The target was a phosphohistidine phosphatase from Paraglaciecola, with the sequence: MRHGEAEAAQYDDSSRELTSFGREQARAAGQWLLERCEPSGIEMSLVSPFIRARQTLEAVGEELTVHSQTVSNDITPDGNIWLTHDYIDYLLEENRVKHSLLIVSHMPFVSYFLDEVTGQQHSLFFDTSSIVMVDYQPTTHSGTVLDIYHPS

The starting binder was a 66-residue miniprotein, with the sequence: MKNFTEKEKKKRRQLYADDADAYLKVVEQYKNMPGGASEKAKRRMKELVERMAKDLERMVEEGYTQ

The predicted pose of the binder on its target:
């Protein structure tokens, strides 16, 4: 998931906050997830340390339960794609995640990460609050796209 | 080409600016790779940089900088 619409950068990019519209986008994305996820909600989320990503997850959490969250410094806009892929495989192998993982991050990271985990060059442009749902196979360390959400 | 409002054009410019900033940071990471980094790691980083550059060029072609 890419974060919602944020205010323009002034001095510090990491402190850019969601606009009121960006929070509405994230809530609408949360409603879309509620329709498609298990009734119990999201087991775990990885969220970028940037305020706009944390606020996006907060707005999603207003619509469905997110049972745990971890801040990851590797899913920033310039984040480490391969280290993050290895980390999700670790979480699955150790049974720390069994059913659902929501990643809240940025362009361009989310687009390149999608292609890394699917082994296919989708080159998908994520709008703010866009979601790609992946059916991930721990045994092959890869997944396939199940569904895509773009905000209206 | 689509007729975008001034508000939409401003959002598209911000999206491009954000992606361009991420690109410049990844380029800097590539330049600063340690001399002991594996050939696989260097190749993967170079491929990422090249792909990000092409994606920014595509955004220009699609009018994100208008």
């Amino acid at each position: 998931m890419r974060h919602g619409e944020a205010e323009a950068a002034q001095y510090d990019d990491s402190s850019r906050e969601l606009t009121s519209f960006g929070r509405e986008q994230a809530r609408a994305a949360g409603q879309w997830l509620l329709e498609r996820c298990e009734p119990s909600g999201i087991e775990m989320s990885l969220v970028s340390p940037f305020i706009r990503a944390r606020q996006t997850l907060e707005a999603v959490g207003e619509e469905l339960t997110v049972h745990s969250q971890t801040v990851s410094n590797d899913i920033t806009p310039d984040g480490n794609i391969w280290l993050t892929h290895d980390y999700i495989d670790y979480l699955l192998e150790e049974n720390r995640v069994k059913h659902s993982l929501l990643i809240v991050s940025h362009m361009p990271f989310v687009s390149y990460f999608l292609d890394e985990v699917t082994g296919q060059q989708h080159s998908l442009f994520f709008d703010t609050s866009s979601i790609v749902m992946v059916d991930y196979q721990p045994t092959t360390h890869s997944g396939t796209v199940l569904d895509i959400y773009h905000p209206s | 080409m689509k007729n975008f409002t001034e508000k939409e054009k401003k959002k598209r410019r911000q999206l491009y600016a954000d992606d361009a900033d991420a690109y410049l940071k990844v380029v800097e990471q590539y330049k600063n790779m340690p001399g002991g980094a594996s050939e696989k790691a260097k190749r993967r980083m170079k491929e990422l940089v090249e792909r990000m550059a092409k994606d920014l060029e595509r955004m220009v072609e699609e009018g994100y900088t208008q």

The binder laid two helices across the site. Helix 1 ran from the target's charged Glu5, Asp13 and Arg16 toward its Pro108, Pro77 and Asp78. Helix 2 covered the target's aromatic Trp82, Tyr112 and Phe125 and formed salt bridges with its Asp115 and Glu116. All structures and outcomes described here were computed rather than measured, with each variant judged at its predicted interface.

## Candidate 1: Leu15Trp and Arg44Trp

Relative to the starting design, the first running best, Leu15Trp with Arg44Trp was predicted to strongly disfavor complex formation. The binder's Leu15 had rested against target Phe125, while its Arg44 lay on target Trp82 and paired with Glu116. The variant could not be placed reliably on the target. Added bulk or the lost charge may have been responsible.

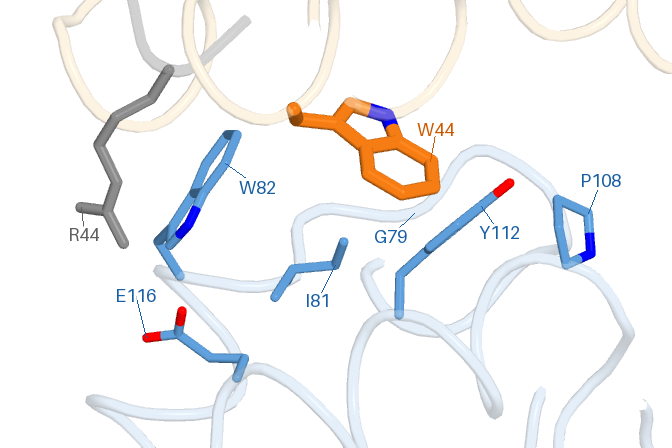
Arg44Trp overlaid on the earlier pose near target Trp82 and Glu116, with the old side chain gray, the new one orange and target residues blue. In every panel, a dashed line is a polar contact in that particular model; the discussion ignores those that don't recur across predictions.

## Candidate 2: Val26Phe and Arg51Lys

Introduced together, Val26Phe and Arg51Lys were a large setback for predicted binding. The binder's Val26 had touched target Asp78, and its Arg51 had lain against target Tyr112 while forming a salt bridge with Asp115. No dependable complex emerged. Phenylalanine may have crowded the Asp78 loop, or lysine may have been a poor substitute for arginine's flat guanidinium group.

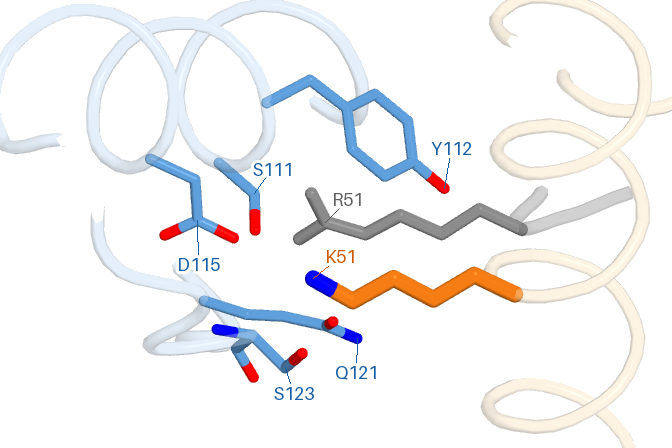
Arg51Lys overlaid on the earlier pose near target Tyr112, Asp115, Gln121 and Ser123.

## Candidate 3: Lys11Leu and Ala22Thr

The modelled interaction between the target and the Lys11Leu, Ala22Thr variant suffered greatly, and its geometry became uncertain. Leucine could not reproduce the salt bridge from binder Lys11 to target Glu5. Binder Ala22 had fitted against target Pro77 and Pro108, where a branched threonine may have lacked room.

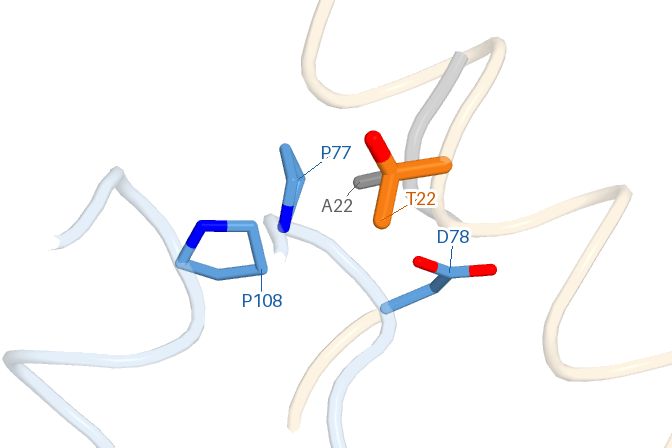
Ala22Thr beside target Pro77, Asp78 and Pro108.

## Candidate 4: Met45Tyr and Asp55Ile

For the Met45Tyr, Asp55Ile variant, binding was expected to be far weaker than the running best's. On helix 2, Met45 had contacted target Trp82, and Asp55 had hydrogen-bonded to target Tyr112. An isoleucine side chain cannot form that bond, and tyrosine is less pliable than methionine. Either could explain why no convincing arrangement was found.

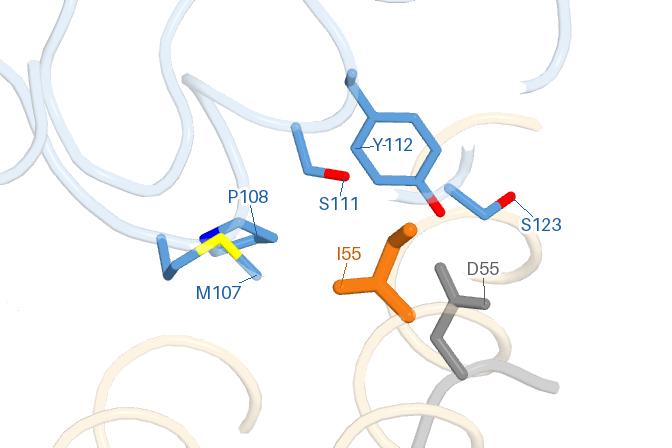
Asp55Ile near target Met107, Ser111 and Tyr112.

## Candidate 5: Tyr64Ile

The binder bearing Tyr64Ile was predicted to stick to the target far less well than the running best. Tyr64 lay in a binder loop and had no persistent contact with the target, yet replacing it left the binder's placement in doubt. The starting contacts did not explain this result.

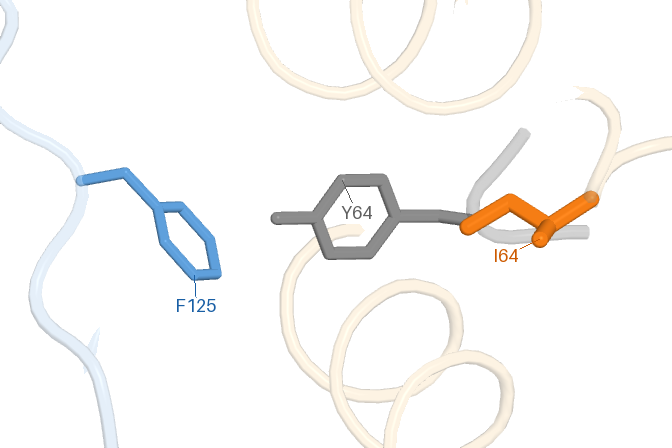
Tyr64Ile overlaid on the earlier pose near target Phe125.

## Candidate 6: Leu15Val and Leu48Phe

Relative to the running best, Leu15Val with Leu48Phe seemed in the prediction to disfavor complex formation sharply. Binder Leu15 had reached target Phe125, and binder Leu48 had nestled among target Ile81, Trp82 and Tyr112. Both replacements were hydrophobic, yet no trustworthy pose remained, suggesting that shape mattered at one or both positions.

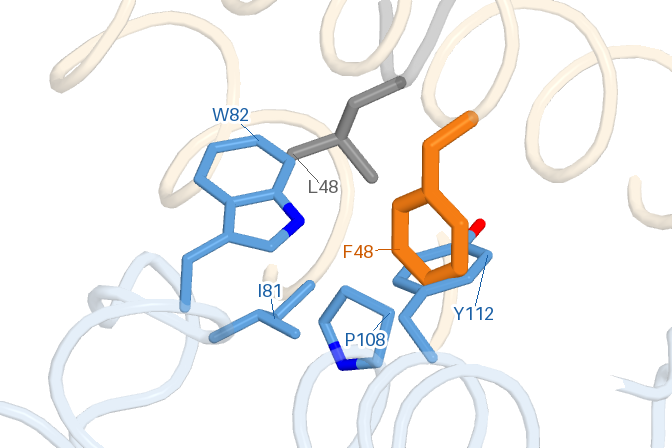
Leu48Phe overlaid on the earlier pose among target Ile81, Trp82 and Tyr112.

## Candidate 7: Lys11Ile and Arg44Lys

In this binder, Lys11Ile and Arg44Lys were a setback for computed binding. The original side chains had formed salt bridges with target Glu5 and Glu116, respectively, and the new contacts could not be assigned reliably. Isoleucine removed one charge, while lysine kept the other but may have covered target Trp82 less well than arginine.

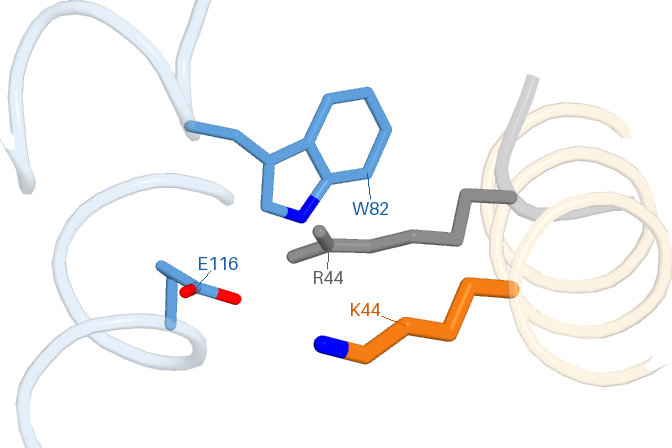
Arg44Lys beside target Trp82 and Glu116.

## Candidate 8: Ala22Leu and Lys25Met

With Ala22Leu and Lys25Met, the predicted interaction suffered severely, leaving no well-defined complex. Binder Ala22 had sat against target Pro77 and Pro108, and binder Lys25 against target Asp78. As in candidate 3, enlarging position 22 may have caused crowding, although removing a positive charge beside an aspartate could also have contributed.

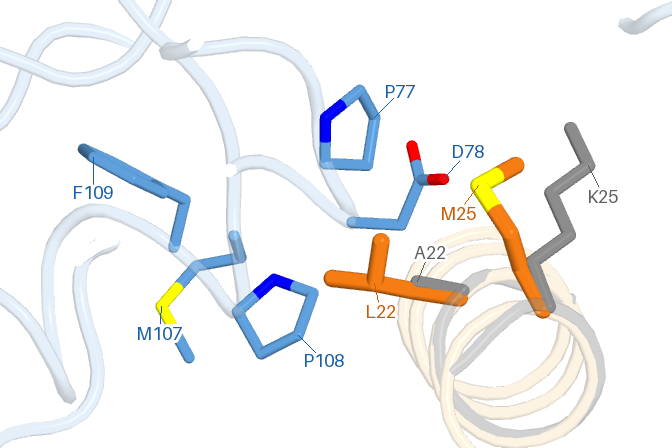
Ala22Leu and Lys25Met overlaid on the earlier pose near target Pro77, Asp78 and Pro108.

## Candidate 9: Gln14Ala and Lys42Arg

For the Gln14Ala, Lys42Arg variant, binding was expected to be stronger than the running best's. Binder Gln14 had only grazed target Ala8, Ala9 and Arg16. Neither new residue made a lasting contact, and binder Arg44 lost its salt bridge to target Glu116, so the contacts did not account for the gain. Better helix stability was one possibility, since alanine and arginine both favor helices. Both substitutions were carried forward.

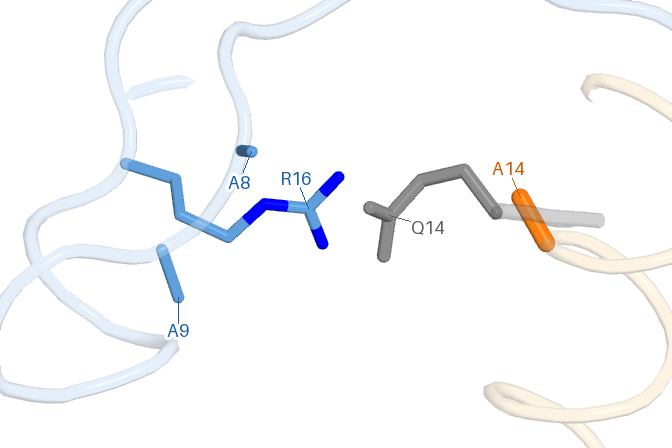
Gln14Ala near target Ala8, Ala9 and Arg16.

## Candidate 10: Lys11Glu and Leu48Gly

The binder bearing Lys11Glu and Leu48Gly was predicted to hold the target far less well than the new running best, and its position was unresolved. Binder Lys11 had been brushing target Asp127, which a glutamate might repel. Glycine at binder position 48 removed the side chain that met target Ile81, Trp82 and Tyr112, and may also have loosened helix 2.

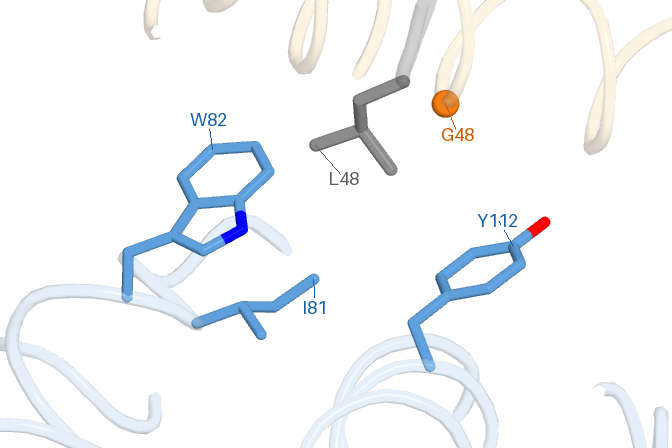
Leu48Gly overlaid on the earlier pose near target Ile81, Trp82 and Tyr112.

## Candidate 11: Lys25Gln and Gln29Leu

Compared with the running best, Lys25Gln with Gln29Leu was computed to disfavor complex formation heavily. Both binder residues had engaged target Asp78, with Lys25 lying against it and Gln29 hydrogen-bonding to its side chain and backbone. Losing the charge, the hydrogen bonds or both plausibly explained the lack of a credible pose.

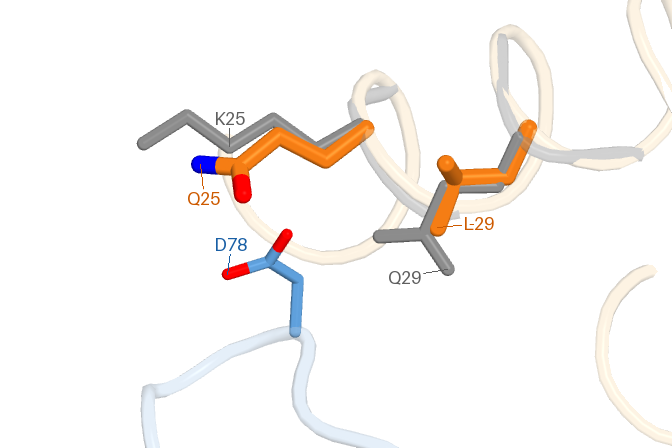
Lys25Gln and Gln29Leu overlaid on the earlier pose beside target Asp78.

## Candidate 12: Lys11His and Ala22Phe

Introduced into the running best, Lys11His and Ala22Phe were a major setback for modelled binding, with no reliable placement. Binder Lys11 had made only glancing contact with target Asp127, so a phenyl ring forced against target Pro77 and Pro108 seemed the likelier cause. The pairing left that unproven.

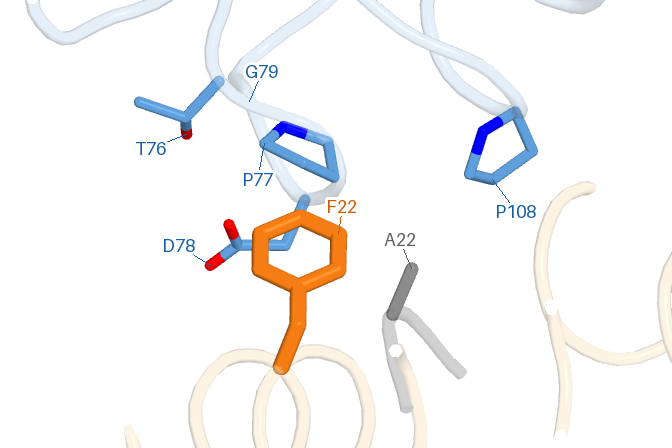
Ala22Phe overlaid on the earlier pose near target Pro77, Asp78 and Pro108.

## Candidate 13: Val60Ala

The predicted interaction between the target and the Val60Ala variant benefited. Neither residue at this helix 2 position touched the target consistently, so the effect was presumably indirect, perhaps because alanine suits a helix better than β-branched valine does. This variant became the running best.

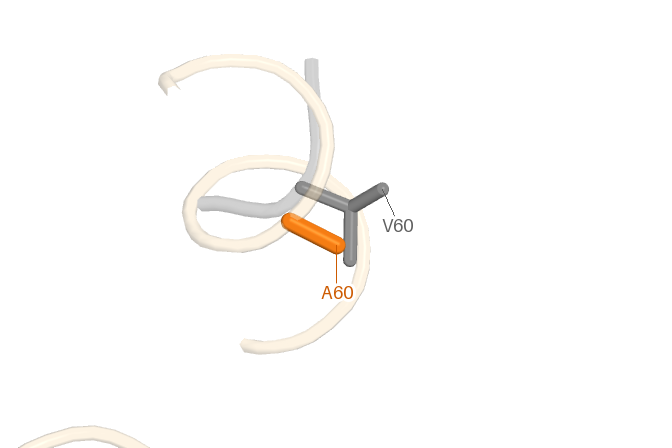
Val60Ala, with no target residue close enough to be drawn.

## Candidate 14: Asp19Thr

For the Asp19Thr variant, expected binding was far stronger than the running best's. This helix 1 position lay against target Pro108 both before and after. Elsewhere, binder Leu15 gained contact with target Met107, and binder Asp21 came near the like-charged target Asp13. Burying a carboxylate against a nonpolar ring is costly, and neutral threonine probably relieved that cost. The substitution was kept.

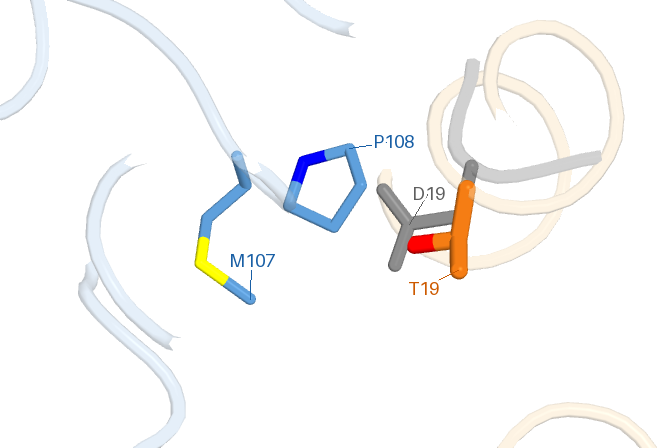
Asp19Thr beside target Met107 and Pro108.

## Candidate 15: Ala14Gln and Leu15Asp

The binder bearing Ala14Gln and Leu15Asp was predicted to stick to the target better than the running best. The restored Gln14 lay against target Arg16, where alanine had made no stable contact. Binder Leu15 had touched target Met107, whereas Asp15 formed a salt bridge with target Arg2 and rested on Phe125. Binder Lys11 also gained a hydrogen bond to target Thr128. The new charge pair was a plausible contributor, but neither substitution was tested alone. Both were carried forward.

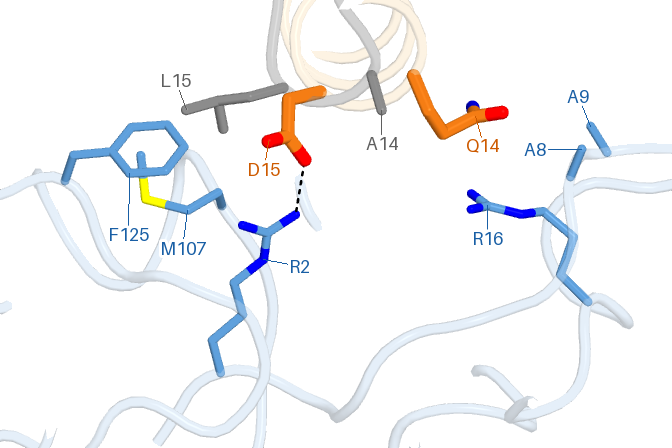
Ala14Gln and Leu15Asp near target Arg2, Arg16, Met107 and Phe125.

## Candidate 16: Thr19Gln

Relative to the running best, Thr19Gln seemed to leave predicted complex formation essentially unaffected. Glutamine kept the contact with target Pro108 and also reached Met107, while binder Ala22 lost contact with target Asp78. The similar showing of two different neutral residues suggested that removing the charge at position 19 had mattered more than exact shape. Thr19 was retained.

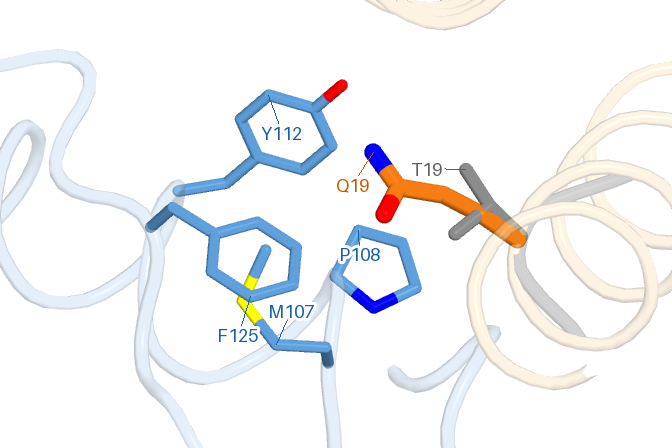
Thr19Gln near target Met107, Pro108, Tyr112 and Phe125.

## Candidate 17: Lys25Arg

Introduced into this binder, Lys25Arg was a roughly neutral change for computed binding. Both side chains lay against target Asp78 and both carried a positive charge, so arginine apparently added little. The running best kept Lys25.

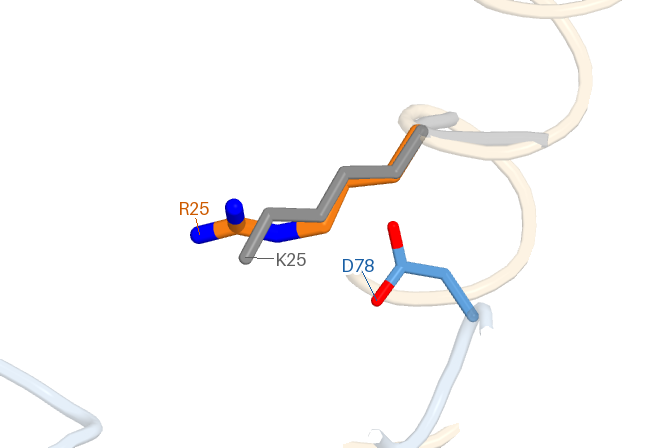
Lys25Arg beside target Asp78.

## Candidate 18: Gln14Trp

The modelled interaction between the target and the Gln14Trp variant suffered. Glutamine had contacted target Arg16, whereas tryptophan settled on target Ala8 and Ala9. These small loop residues may have offered too little surface to bury so large a ring. Gln14 stayed.

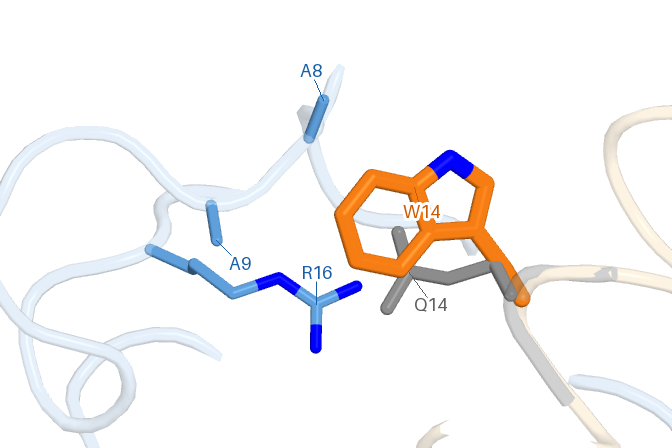
Gln14Trp near target Ala8, Ala9 and Arg16.

## Candidate 19: Asp18Gly

For the Asp18Gly variant, binding was expected to be about on par with the running best's. Binder Asp18 had formed a salt bridge with target Arg16 while sitting near the like-charged target Asp13, and glycine did neither. Binder Lys11 also lost its hydrogen bond to target Thr128, and binder Asp21 was no longer close to target Asp13. Lost attractions and relieved repulsions may have cancelled. Asp18 was retained.

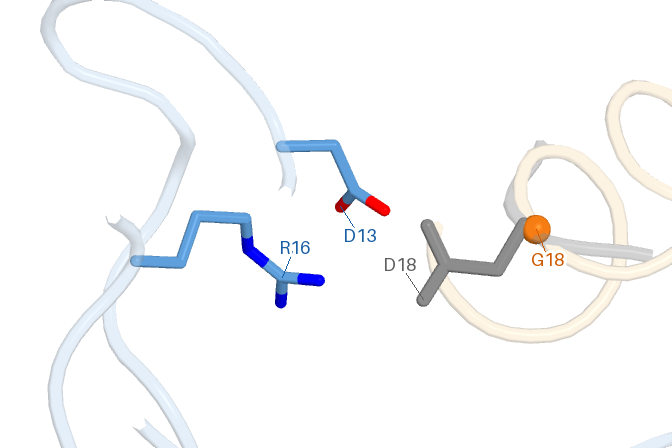
Asp18Gly near target Asp13 and Arg16.

## The overall best and what the target favors

Candidate 15 was the best design, with predicted binding far better than that of the starting design. It carried Leu15Asp, Asp19Thr, Lys42Arg and Val60Ala, and its interface was modelled with confidence.

Its sequence was: MKNFTEKEKKKRRQDYADTADAYLKVVEQYKNMPGGASEKARRRMKELVERMAKDLERMAEEGYTQ

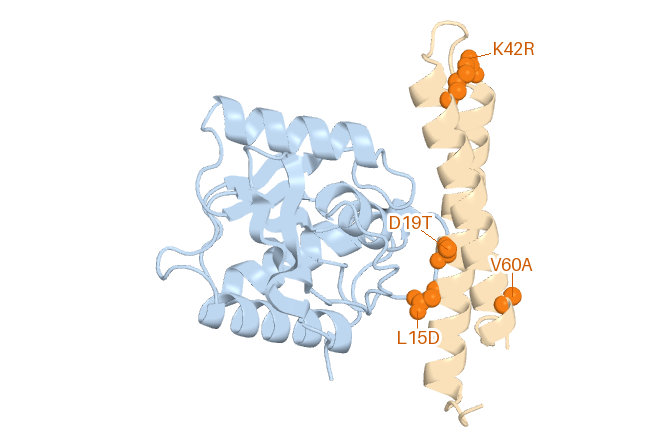
The whole final complex, with the target pale blue, the binder pale orange and the side chains that differ from the start shown as orange spheres.

On helix 1, the predictions favored matching each side chain to the local polarity of the target. The clearest single gain came from an uncharged residue at position 19, against target Pro108, where threonine and glutamine served about equally. In the best design, binder Asp15 paired with target Arg2, binder Lys11 engaged target Asp127 and Thr128, and binder Gln14 lay on target Arg16. Around the target's Pro77 and Asp78, the favored binder residues were a small Ala22, lysine or arginine at 25, a compact Val26 and a hydrogen-bonding Gln29. The salt bridge from binder Asp18 appeared dispensable.

On helix 2, the predictions favored keeping the original cover over the target's aromatic rings. Binder Arg44, Met45 and Leu48 lay on target Trp82, while binder Leu48, Arg51 and Met52 lay on target Tyr112, to which binder Asp55 hydrogen-bonded. Binder Arg51 also paired with target Asp115 and hydrogen-bonded to Ser123. Alanine was preferred to valine at binder position 60, away from the interface, and tyrosine to isoleucine at loop position 64, which rested on target Phe125 in the final model.

The predictions argued directly against aspartate at binder position 19, tryptophan at 14 and isoleucine at 64. They also discouraged enlarging Ala22, reshaping or removing the Leu48 side chain, and giving up the charge of Lys11 or the hydrogen bonds of Gln29 and Asp55, although those cautions rested on paired substitutions and were less certain.